# Varying an antibody Fv against a bacterial DUF2958 protein

The surface that this antibody covers on its target, a bacterial DUF2958 domain-containing protein, consists mostly of loops, with some strand residues and the edge of a helix. It mixes aromatic and aliphatic side chains with charged ones. Every structure and outcome described here is computed, so statements about binding are predictions rather than measurements.

Target sequence: MSHLATPEFKKLFENYPFYSQEGNKDPVVVVKLFDTYGSATWYLTEYSEVENNAFGYVTGLSHDEWGYVSLTELESIMLAPQVPRIERDMYFESVKFSELKLKKAC

Starting Fv: VH: QVQLVESGGGVVRPGRSLRLSCAASGFTVSHYLMNWVRQAPGKGLEWVAYIVGPRGYKYYRDSVKGRFTISRDDSKNTLYLQMNSLRTEDTAVYYCARPYGHPPSSDRGGGPKAVWGLGTTVTVSS VL: DIVMTQSPLSLSVTPGEPASISCRSSQSLLNSFGGNLLDWYLQKPGHSPQLLIYLASRRASGVPDRFSGSGSGTEYTLKISRVEAEDVGVYYCMQTLQSPFTFGQGTKLEIK

The two are predicted to dock like this:
Amino acid sequence: MSHLATPEFKKLFENYPFYSQEGNKDPVVVVKLFDTYGSATWYLTEYSEVENNAFGYVTGLSHDEWGYVSLTELESIMLAPQVPRIERDMYFESVKFSELKLKKAC
Amino acid sequence: QVQLVESGGGVVRPGRSLRLSCAASGFTVSHYLMNWVRQAPGKGLEWVAYIVGPRGYKYYRDSVKGRFTISRDDSKNTLYLQMNSLRTEDTAVYYCARPYGHPPSSDRGGGPKAVWGLGTTVTVSS
Amino acid sequence: DIVMTQSPLSLSVTPGEPASISCRSSQSLLNSFGGNLLDWYLQKPGHSPQLLIYLASRRASGVPDRFSGSGSGTEYTLKISRVEAEDVGVYYCMQTLQSPFTFGQGTKLEIK
Repeated sequence: MSHLATPEFKKLFENYPFYSQEGNKDPVVVVKLFDTYGSATWYLTEYSEVENNAFGYVTGLSHDEWGYVSLTELESIMLAPQVPRIERDMYFESVKFSELKLKKAC
Repeated sequence: QVQLVESGGGVVRPGRSLRLSCAASGFTVSHYLMNWVRQAPGKGLEWVAYIVGPRGYKYYRDSVKGRFTISRDDSKNTLYLQMNSLRTEDTAVYYCARPYGHPPSSDRGGGPKAVWGLGTTVTVSS
Repeated sequence: DIVMTQSPLSLSVTPGEPASISCRSSQSLLNSFGGNLLDWYLQKPGHSPQLLIYLASRRASGVPDRFSGSGSGTEYTLKISRVEAEDVGVYYCMQTLQSPFTFGQGTKLEIK
């Protein structure tokens, strides 16, 4: 059940391990994950294969915040048996965080 | 501007088939979970099926499973519902619907926005 | 299947007065990433449904702040602080935690 943390996903983060963008006020967002039905979105900037964890900015839940997220946990979230709820935006191109022009939660 | 336009409804006898279309503009259907939802005359909303994700996973309500097929044509940015072996209880207005808050729409500003078409009417009567 | 139960099924309100609609689910709608996957829709007469509230409590784009949602787990409430004539229609709650997605029966709101 590794439909998110694929070899391609890991390759995209080869230069972005944990803490690689620490202190950067405008980090590169490498990958975007999203809830296929709802509003939750994960803008990931760093990844650790050892822990299968990523660091990024989460929007579309109670509030927008930076934090860590488990790819293993996200991969386990289902709409139905064998139908994943969380997917990677395959059309997302990496971009500096400021260029996303994200709005504050209301 | 984001828009969904249904077509293909009509009046048919039981046992016949219809194919509904939902043309999308302003977003890419393969990026979203896409639903068909129906509403029988004077009744509430009833979810029918969805297609989701790059692999095109499909799920159907039990009462239509084996008779209805949801699909999409990414080159035409269009969602379909093939309805076979129609029954009188399938009589309804059929809506296609995109869920709210998908990442591409969030990237363009504005808050989460669900998109529904205006619906197309299917009448199955003898 | 998750059963969604609304009350009341019909509501008649004097303009300017508050209204409250309840929705109960047969099981918790809390997702593992912390969202209560409960949406509220309004279907105005002759129109397709429009999203009002998502994640139980967040207003959709363009929805007036007189609409608010609350609740968690299995109990949810939609409130309208001051009902206006344009608020007439049928209100539905919907869960998207698991397939098949299911709606409540609907609550018809009318003006006295």

Numbering runs sequentially along each chain and follows no antibody scheme. Binder residues are marked heavy or light, and all others belong to the target. Each trial mutates the incumbent, the best design so far, and is compared with it.

## Heavy Tyr57Val and light Tyr54Arg

What happens with heavy Tyr57Val and light Tyr54Arg?

Predicted affinity falls sharply, and the starting design remains the incumbent. Beforehand, heavy Tyr57 in CDR-H2 rests against the target's Val83 and Pro84, and light Tyr54, a framework residue, against Ser39. The mutant cannot be placed reliably on the target. Lost ring packing or the added charge could be responsible, but the mutations are not tested separately.

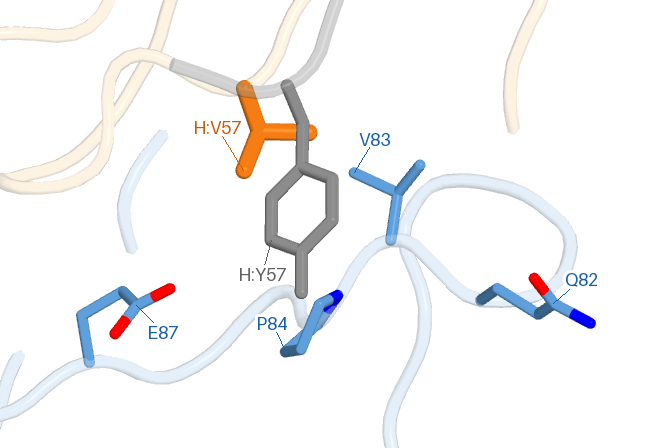
Heavy Tyr57Val near target Val83 and Pro84, with the old side chain gray, the new one orange and target residues blue. Each close-up shows one of several predicted models, with close polar atoms joined by dashes; the discussion ignores those that don't recur across predictions.

## Heavy Tyr100Trp and Pro104Ala

How does CDR-H3 take heavy Tyr100Trp and Pro104Ala?

The pair is predicted to impair binding severely and is dropped. Heavy Tyr100 lies along the target loop of Tyr37, Gly38 and Ser39, while heavy Pro104 grazes Lys32 and Asp89. The mutant yields no dependable model of the complex. Tryptophan may be too bulky here, or removing proline may loosen the binder's loop.

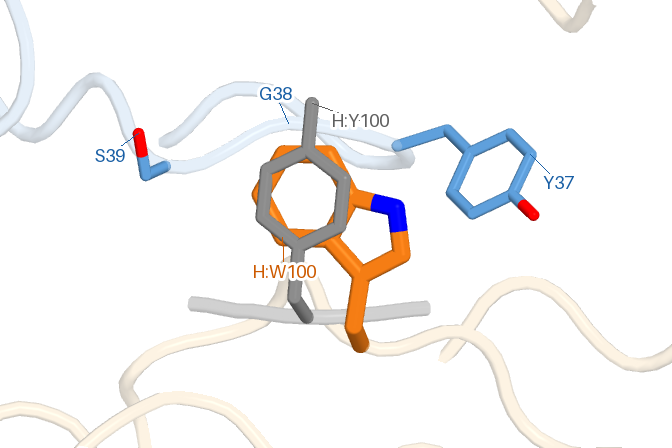
Heavy Tyr100Trp beside target Tyr37, Gly38 and Ser39.

## Heavy His102Asn and Arg108Gly

What do heavy His102Asn and Arg108Gly do in the same loop?

Predicted affinity rises, and both are carried forward. Heavy His102 leans on Phe34, whereas the asparagine hydrogen-bonds to Thr41 and pairs its backbone with that of Gly38. A smaller polar side chain may let the loop settle into hydrogen-bonding range. Heavy position 108 has no lasting target contact either way, though glycine could contribute through loop shape.

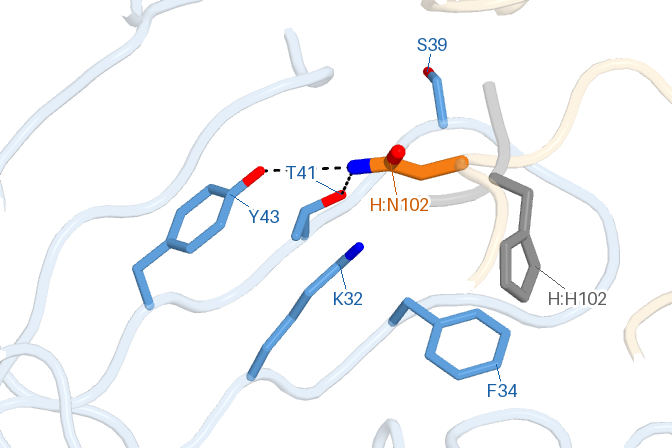
Heavy His102Asn with target Lys32, Phe34 and Thr41.

## Heavy His31Asn

Does heavy His31Asn, in CDR-H1, make a difference?

Predicted affinity is about the same, so the incumbent stays. The histidine both packs against Tyr91 and hydrogen-bonds to it, while asparagine keeps only the packing. New contacts, from heavy Leu33 to Thr36 and Leu79 and from heavy Val52 to Leu79, may offset that loss.

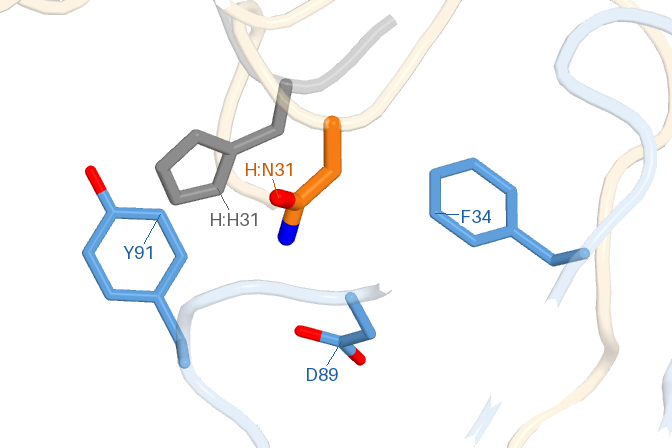
Heavy His31Asn near target Phe34, Asp89 and Tyr91.

## Heavy Tyr100Leu and light Leu97Glu

Where does a design with heavy Tyr100Leu and light Leu97Glu rank?

It ranks roughly level with the incumbent and is not kept. Leucine only brushes Tyr37 and Gly38, where the tyrosine sits snugly, and light position 97 stays at the fringe of Met78 and Arg85. Heavy Asn102 gains a hydrogen bond to Lys32, while light Phe33 leaves Ala40. The ring at heavy position 100 thus appears dispensable in this combination.

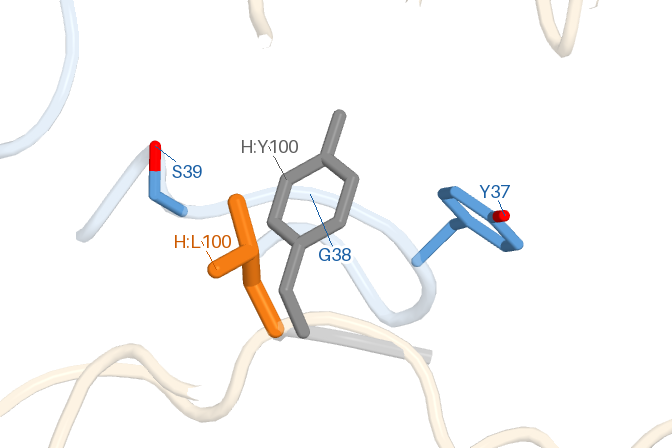
Heavy Tyr100Leu alongside target Tyr37, Gly38 and Ser39.

## Heavy Tyr50His and Tyr57Asp

What follows from heavy Tyr50His and Tyr57Asp in CDR-H2?

Together they are expected to reduce affinity, and neither is retained. Heavy Tyr50 presses on Leu79 and Val83, which histidine hardly reaches. Heavy Asp57 keeps contact with Val83, loses Pro84 and brings its negative charge close to Glu87. Light Ser99 also loses a hydrogen bond to Leu79, although heavy Leu33 gains contacts with Thr36 and Leu79. Poorer hydrophobic cover and charge repulsion are both plausible causes.

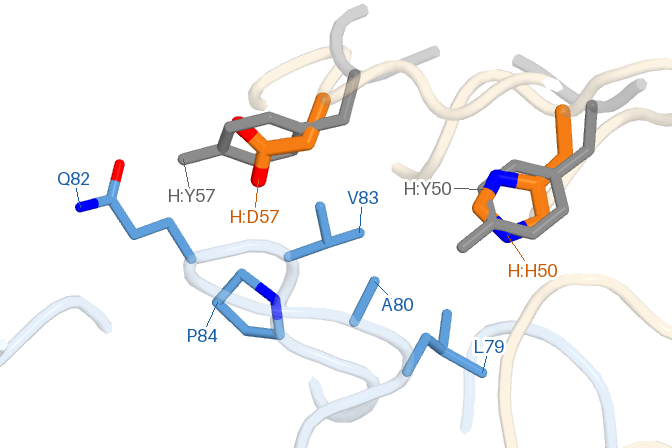
Heavy Tyr57Asp and Tyr50His with target Leu79, Val83 and Pro84.

## Light Gly34Leu

What is the effect of light Gly34Leu in CDR-L1?

It is predicted to improve binding and joins the incumbent. Glycine makes no persistent contact, whereas leucine reaches Ile77 and Arg85, probably filling empty space with nonpolar surface. Elsewhere, heavy Leu33 gains packing with Thr36 and Leu79 and a backbone hydrogen bond with Thr36, while light Phe33 gives up Ala40 and Leu61.

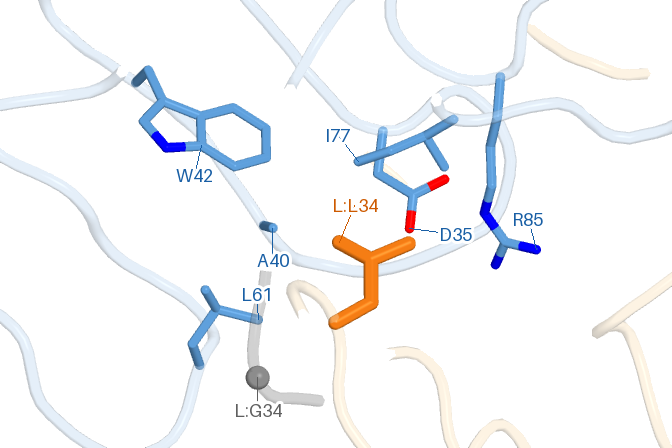
Light Gly34Leu among target Trp42, Ile77 and Arg85.

## Heavy Pro103Asp and Ser105Ile

How do heavy Pro103Asp and Ser105Ile fare in CDR-H3?

Predicted affinity hardly moves, and the incumbent stands. Neither original residue engages the target consistently. The aspartate skims Lys32 and the isoleucine meets Lys103, but heavy Asn102 loses its hydrogen bond to Thr41, so the changes may cancel.

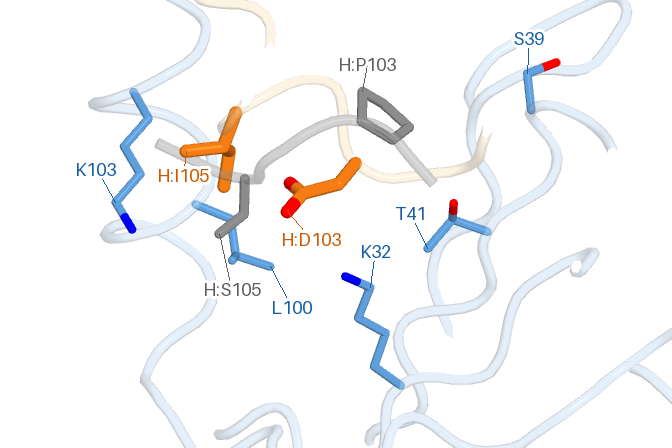
Heavy Ser105Ile and Pro103Asp near target Lys32, Thr41 and Lys103.

## Heavy Val52Thr and Gly110Asp

Do heavy Val52Thr and Gly110Asp shift the ranking?

The design ranks about the same, and both are left behind. Heavy Val52 in CDR-H2 nestles against Thr36 and Leu79, while the more polar threonine has only glancing contact with Leu79, Val83 and Glu87. Heavy position 110 has no stable contact before or after. Gains by heavy Tyr50 and heavy Arg55 may balance losses at heavy Leu33 and light Asp39.

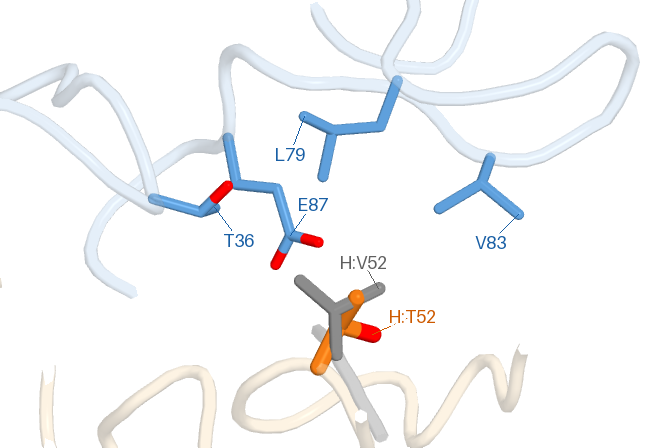
Heavy Val52Thr with target Thr36, Leu79, Val83 and Glu87.

## Light Leu34His and Thr96Phe

What comes of light Leu34His and Thr96Phe?

Predicted affinity is far lower, so the incumbent is unchanged. Light Leu34 covers Ile77 and Arg85, and light Thr96 in CDR-L3 sits against Tyr37 while its backbone hydrogen-bonds to Arg85. The mutant's position on the target is too uncertain to give contacts. Phenylalanine may crowd Tyr37, or histidine may suit the nonpolar spot poorly.

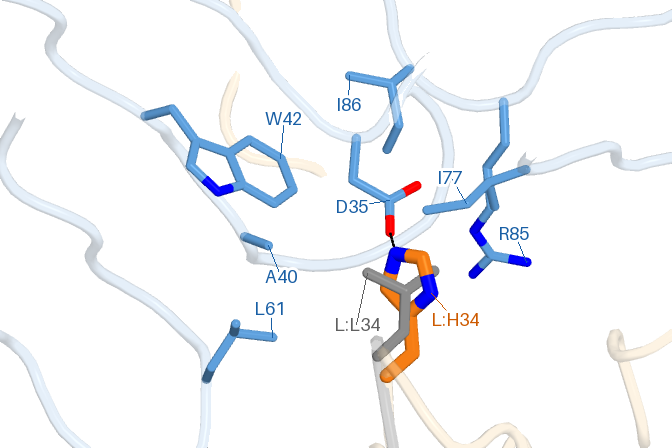
Light Leu34His near target Trp42, Ile77, Arg85 and Ile86.

## Light Leu34Ile and Tyr54Leu

How does the design respond to light Leu34Ile and Tyr54Leu?

Predicted affinity is essentially unchanged, and the pair is set aside. Isoleucine keeps the contacts with Ile77 and Arg85 and adds Trp42, suggesting that either aliphatic side chain fits. Light Leu54 retains little of the tyrosine's contact with Ser39. Light Arg58 picks up Gly60, while heavy Leu33 and heavy Val52 let go of Leu79.

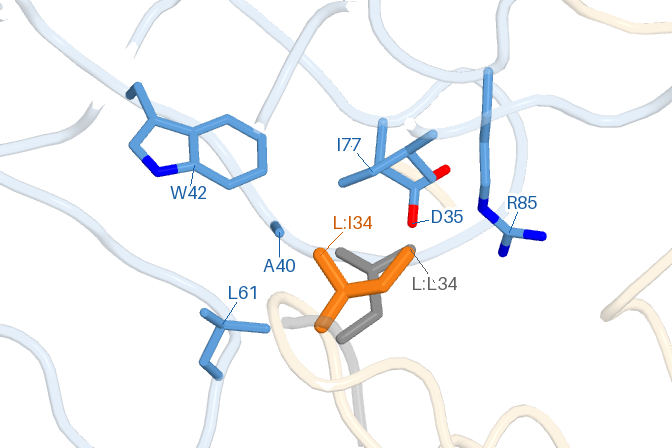
Light Leu34Ile beside target Trp42, Ile77 and Arg85.

## Heavy His31Tyr and light Arg58Asn

What changes with heavy His31Tyr and light Arg58Asn?

The variant ranks alongside the incumbent without replacing it. Tyrosine lies against Tyr91 just as histidine does. In CDR-L2, the shorter asparagine forfeits the arginine's hydrogen bond to the Leu61 backbone, and light Asp39 loses its bond to Tyr37. The contacts do not explain why these losses cost so little.

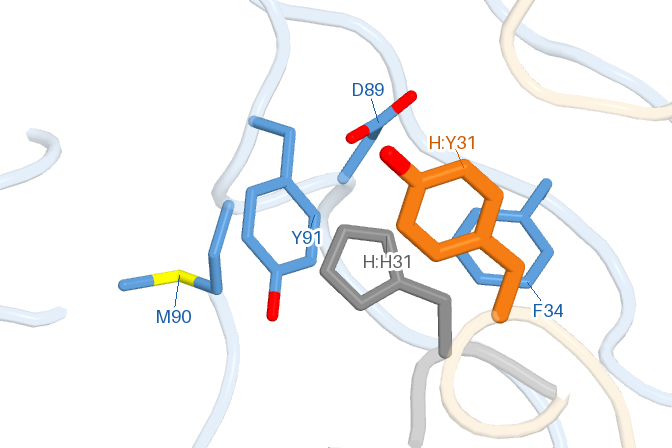
Heavy His31Tyr with target Phe34, Asp89, Met90 and Tyr91.

## Light Phe33Leu

What does light Phe33Leu do in CDR-L1?

This mutation is expected to enhance affinity and is carried forward. In the incumbent, the phenylalanine contacts Glu73 and Ile77. Leucine keeps both and adds Val69 and Leu74, and neighbouring light Ser32 gains a hydrogen bond to Glu73, though heavy Leu33 loses Leu79. A smaller aliphatic side chain seems to fit the target's helix better than the flat ring.

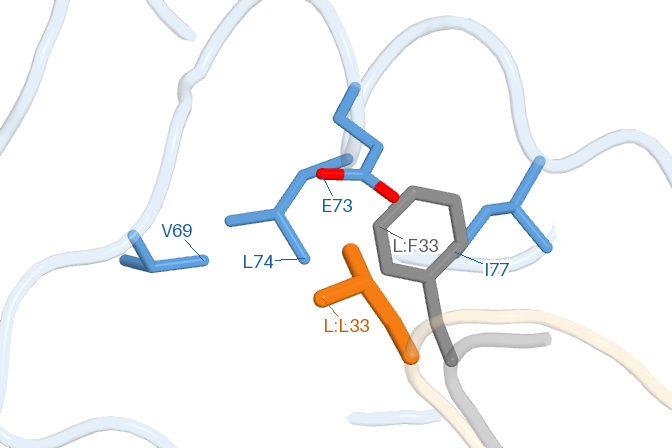
Light Phe33Leu near target Val69, Glu73, Leu74 and Ile77.

## Heavy Ser105Gly and light Leu33Val

How does combining heavy Ser105Gly with light Leu33Val turn out?

Predicted affinity is higher, and this design becomes the incumbent. Where the serine has no settled contact, heavy Gly105 hydrogen-bonds through its backbone to Asp89, perhaps because glycine allows more backbone shapes. Light Val33 keeps Glu73 and Ile77 and trades Val69 and Leu74 for Trp42. Either mutation, or both, could account for the gain.

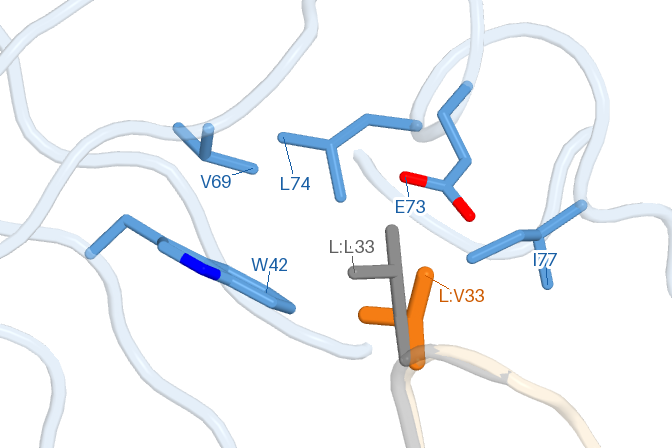
Light Leu33Val among target Trp42, Val69, Glu73, Leu74 and Ile77.

## Light Leu97Gln and Ser99Leu

What results from light Leu97Gln and Ser99Leu in CDR-L3?

Predicted affinity stays much the same, and neither is adopted. Light position 97 remains only loosely in touch with the target. Light Leu99 preserves the backbone pairing with Leu79 and exchanges the serine's side-chain hydrogen bond for packing against Leu79 and Ala80, possibly an even trade. Contacts elsewhere show both gains and losses.

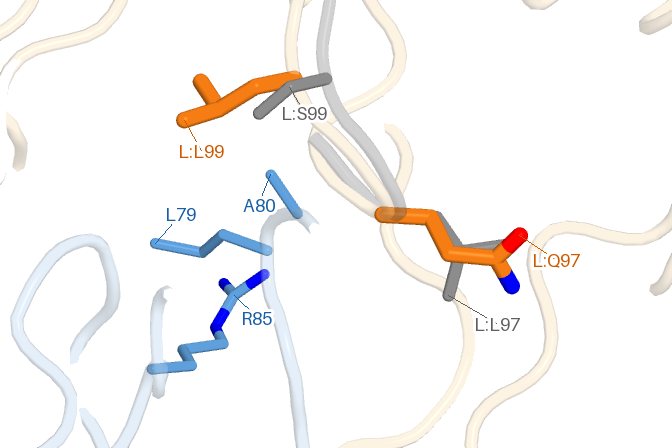
Light Ser99Leu and Leu97Gln with target Leu79, Ala80 and Arg85.

## The best design

The best design overall carries heavy His102Asn, Ser105Gly and Arg108Gly with light Phe33Val and Gly34Leu. Its predicted affinity is far higher than that of the start, and its interface is modelled with confidence.

Final Fv: VH: QVQLVESGGGVVRPGRSLRLSCAASGFTVSHYLMNWVRQAPGKGLEWVAYIVGPRGYKYYRDSVKGRFTISRDDSKNTLYLQMNSLRTEDTAVYYCARPYGNPPGSDGGGGPKAVWGLGTTVTVSS VL: DIVMTQSPLSLSVTPGEPASISCRSSQSLLNSVLGNLLDWYLQKPGHSPQLLIYLASRRASGVPDRFSGSGSGTEYTLKISRVEAEDVGVYYCMQTLQSPFTFGQGTKLEIK

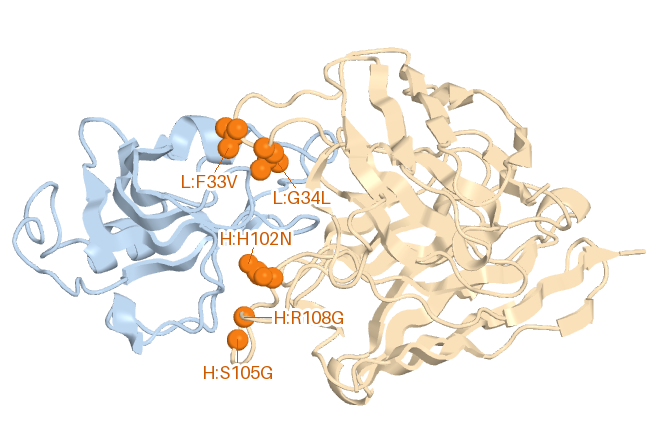
The whole final complex, with the target pale blue, the binder pale orange and side chains that differ from the start as orange spheres.

## What this target wants from a binder

The predictions favor a binder that surrounds Tyr37, using heavy Leu33, Pro99 and Tyr100 and light Thr96 and Phe101, with hydrogen bonds from heavy Gly101 and light Asp39. Heavy Tyr50, Tyr57 and Tyr59 cover the largely hydrophobic loop from Leu79 to Pro84, light Ser99 pairs with its backbone, and heavy Arg55 forms a salt bridge with Glu87.

Near Trp42 and Ile77, they favor aliphatic side chains: valine or leucine at light 33, and leucine or isoleucine at light 34. In CDR-H3, the higher-ranking designs use small residues that make hydrogen bonds, asparagine at heavy 102 and glycine at heavy 105, although neither is tested alone. Heavy 31 and light 97 accept varied side chains.

The changes to avoid are each seen only in pairs, so individual blame is uncertain. They are replacing the tyrosines at heavy 50 and 57, particularly with an acid near Glu87; tryptophan at heavy 100 together with alanine at heavy 104; arginine at light 54; and histidine at light 34 together with phenylalanine at light 96.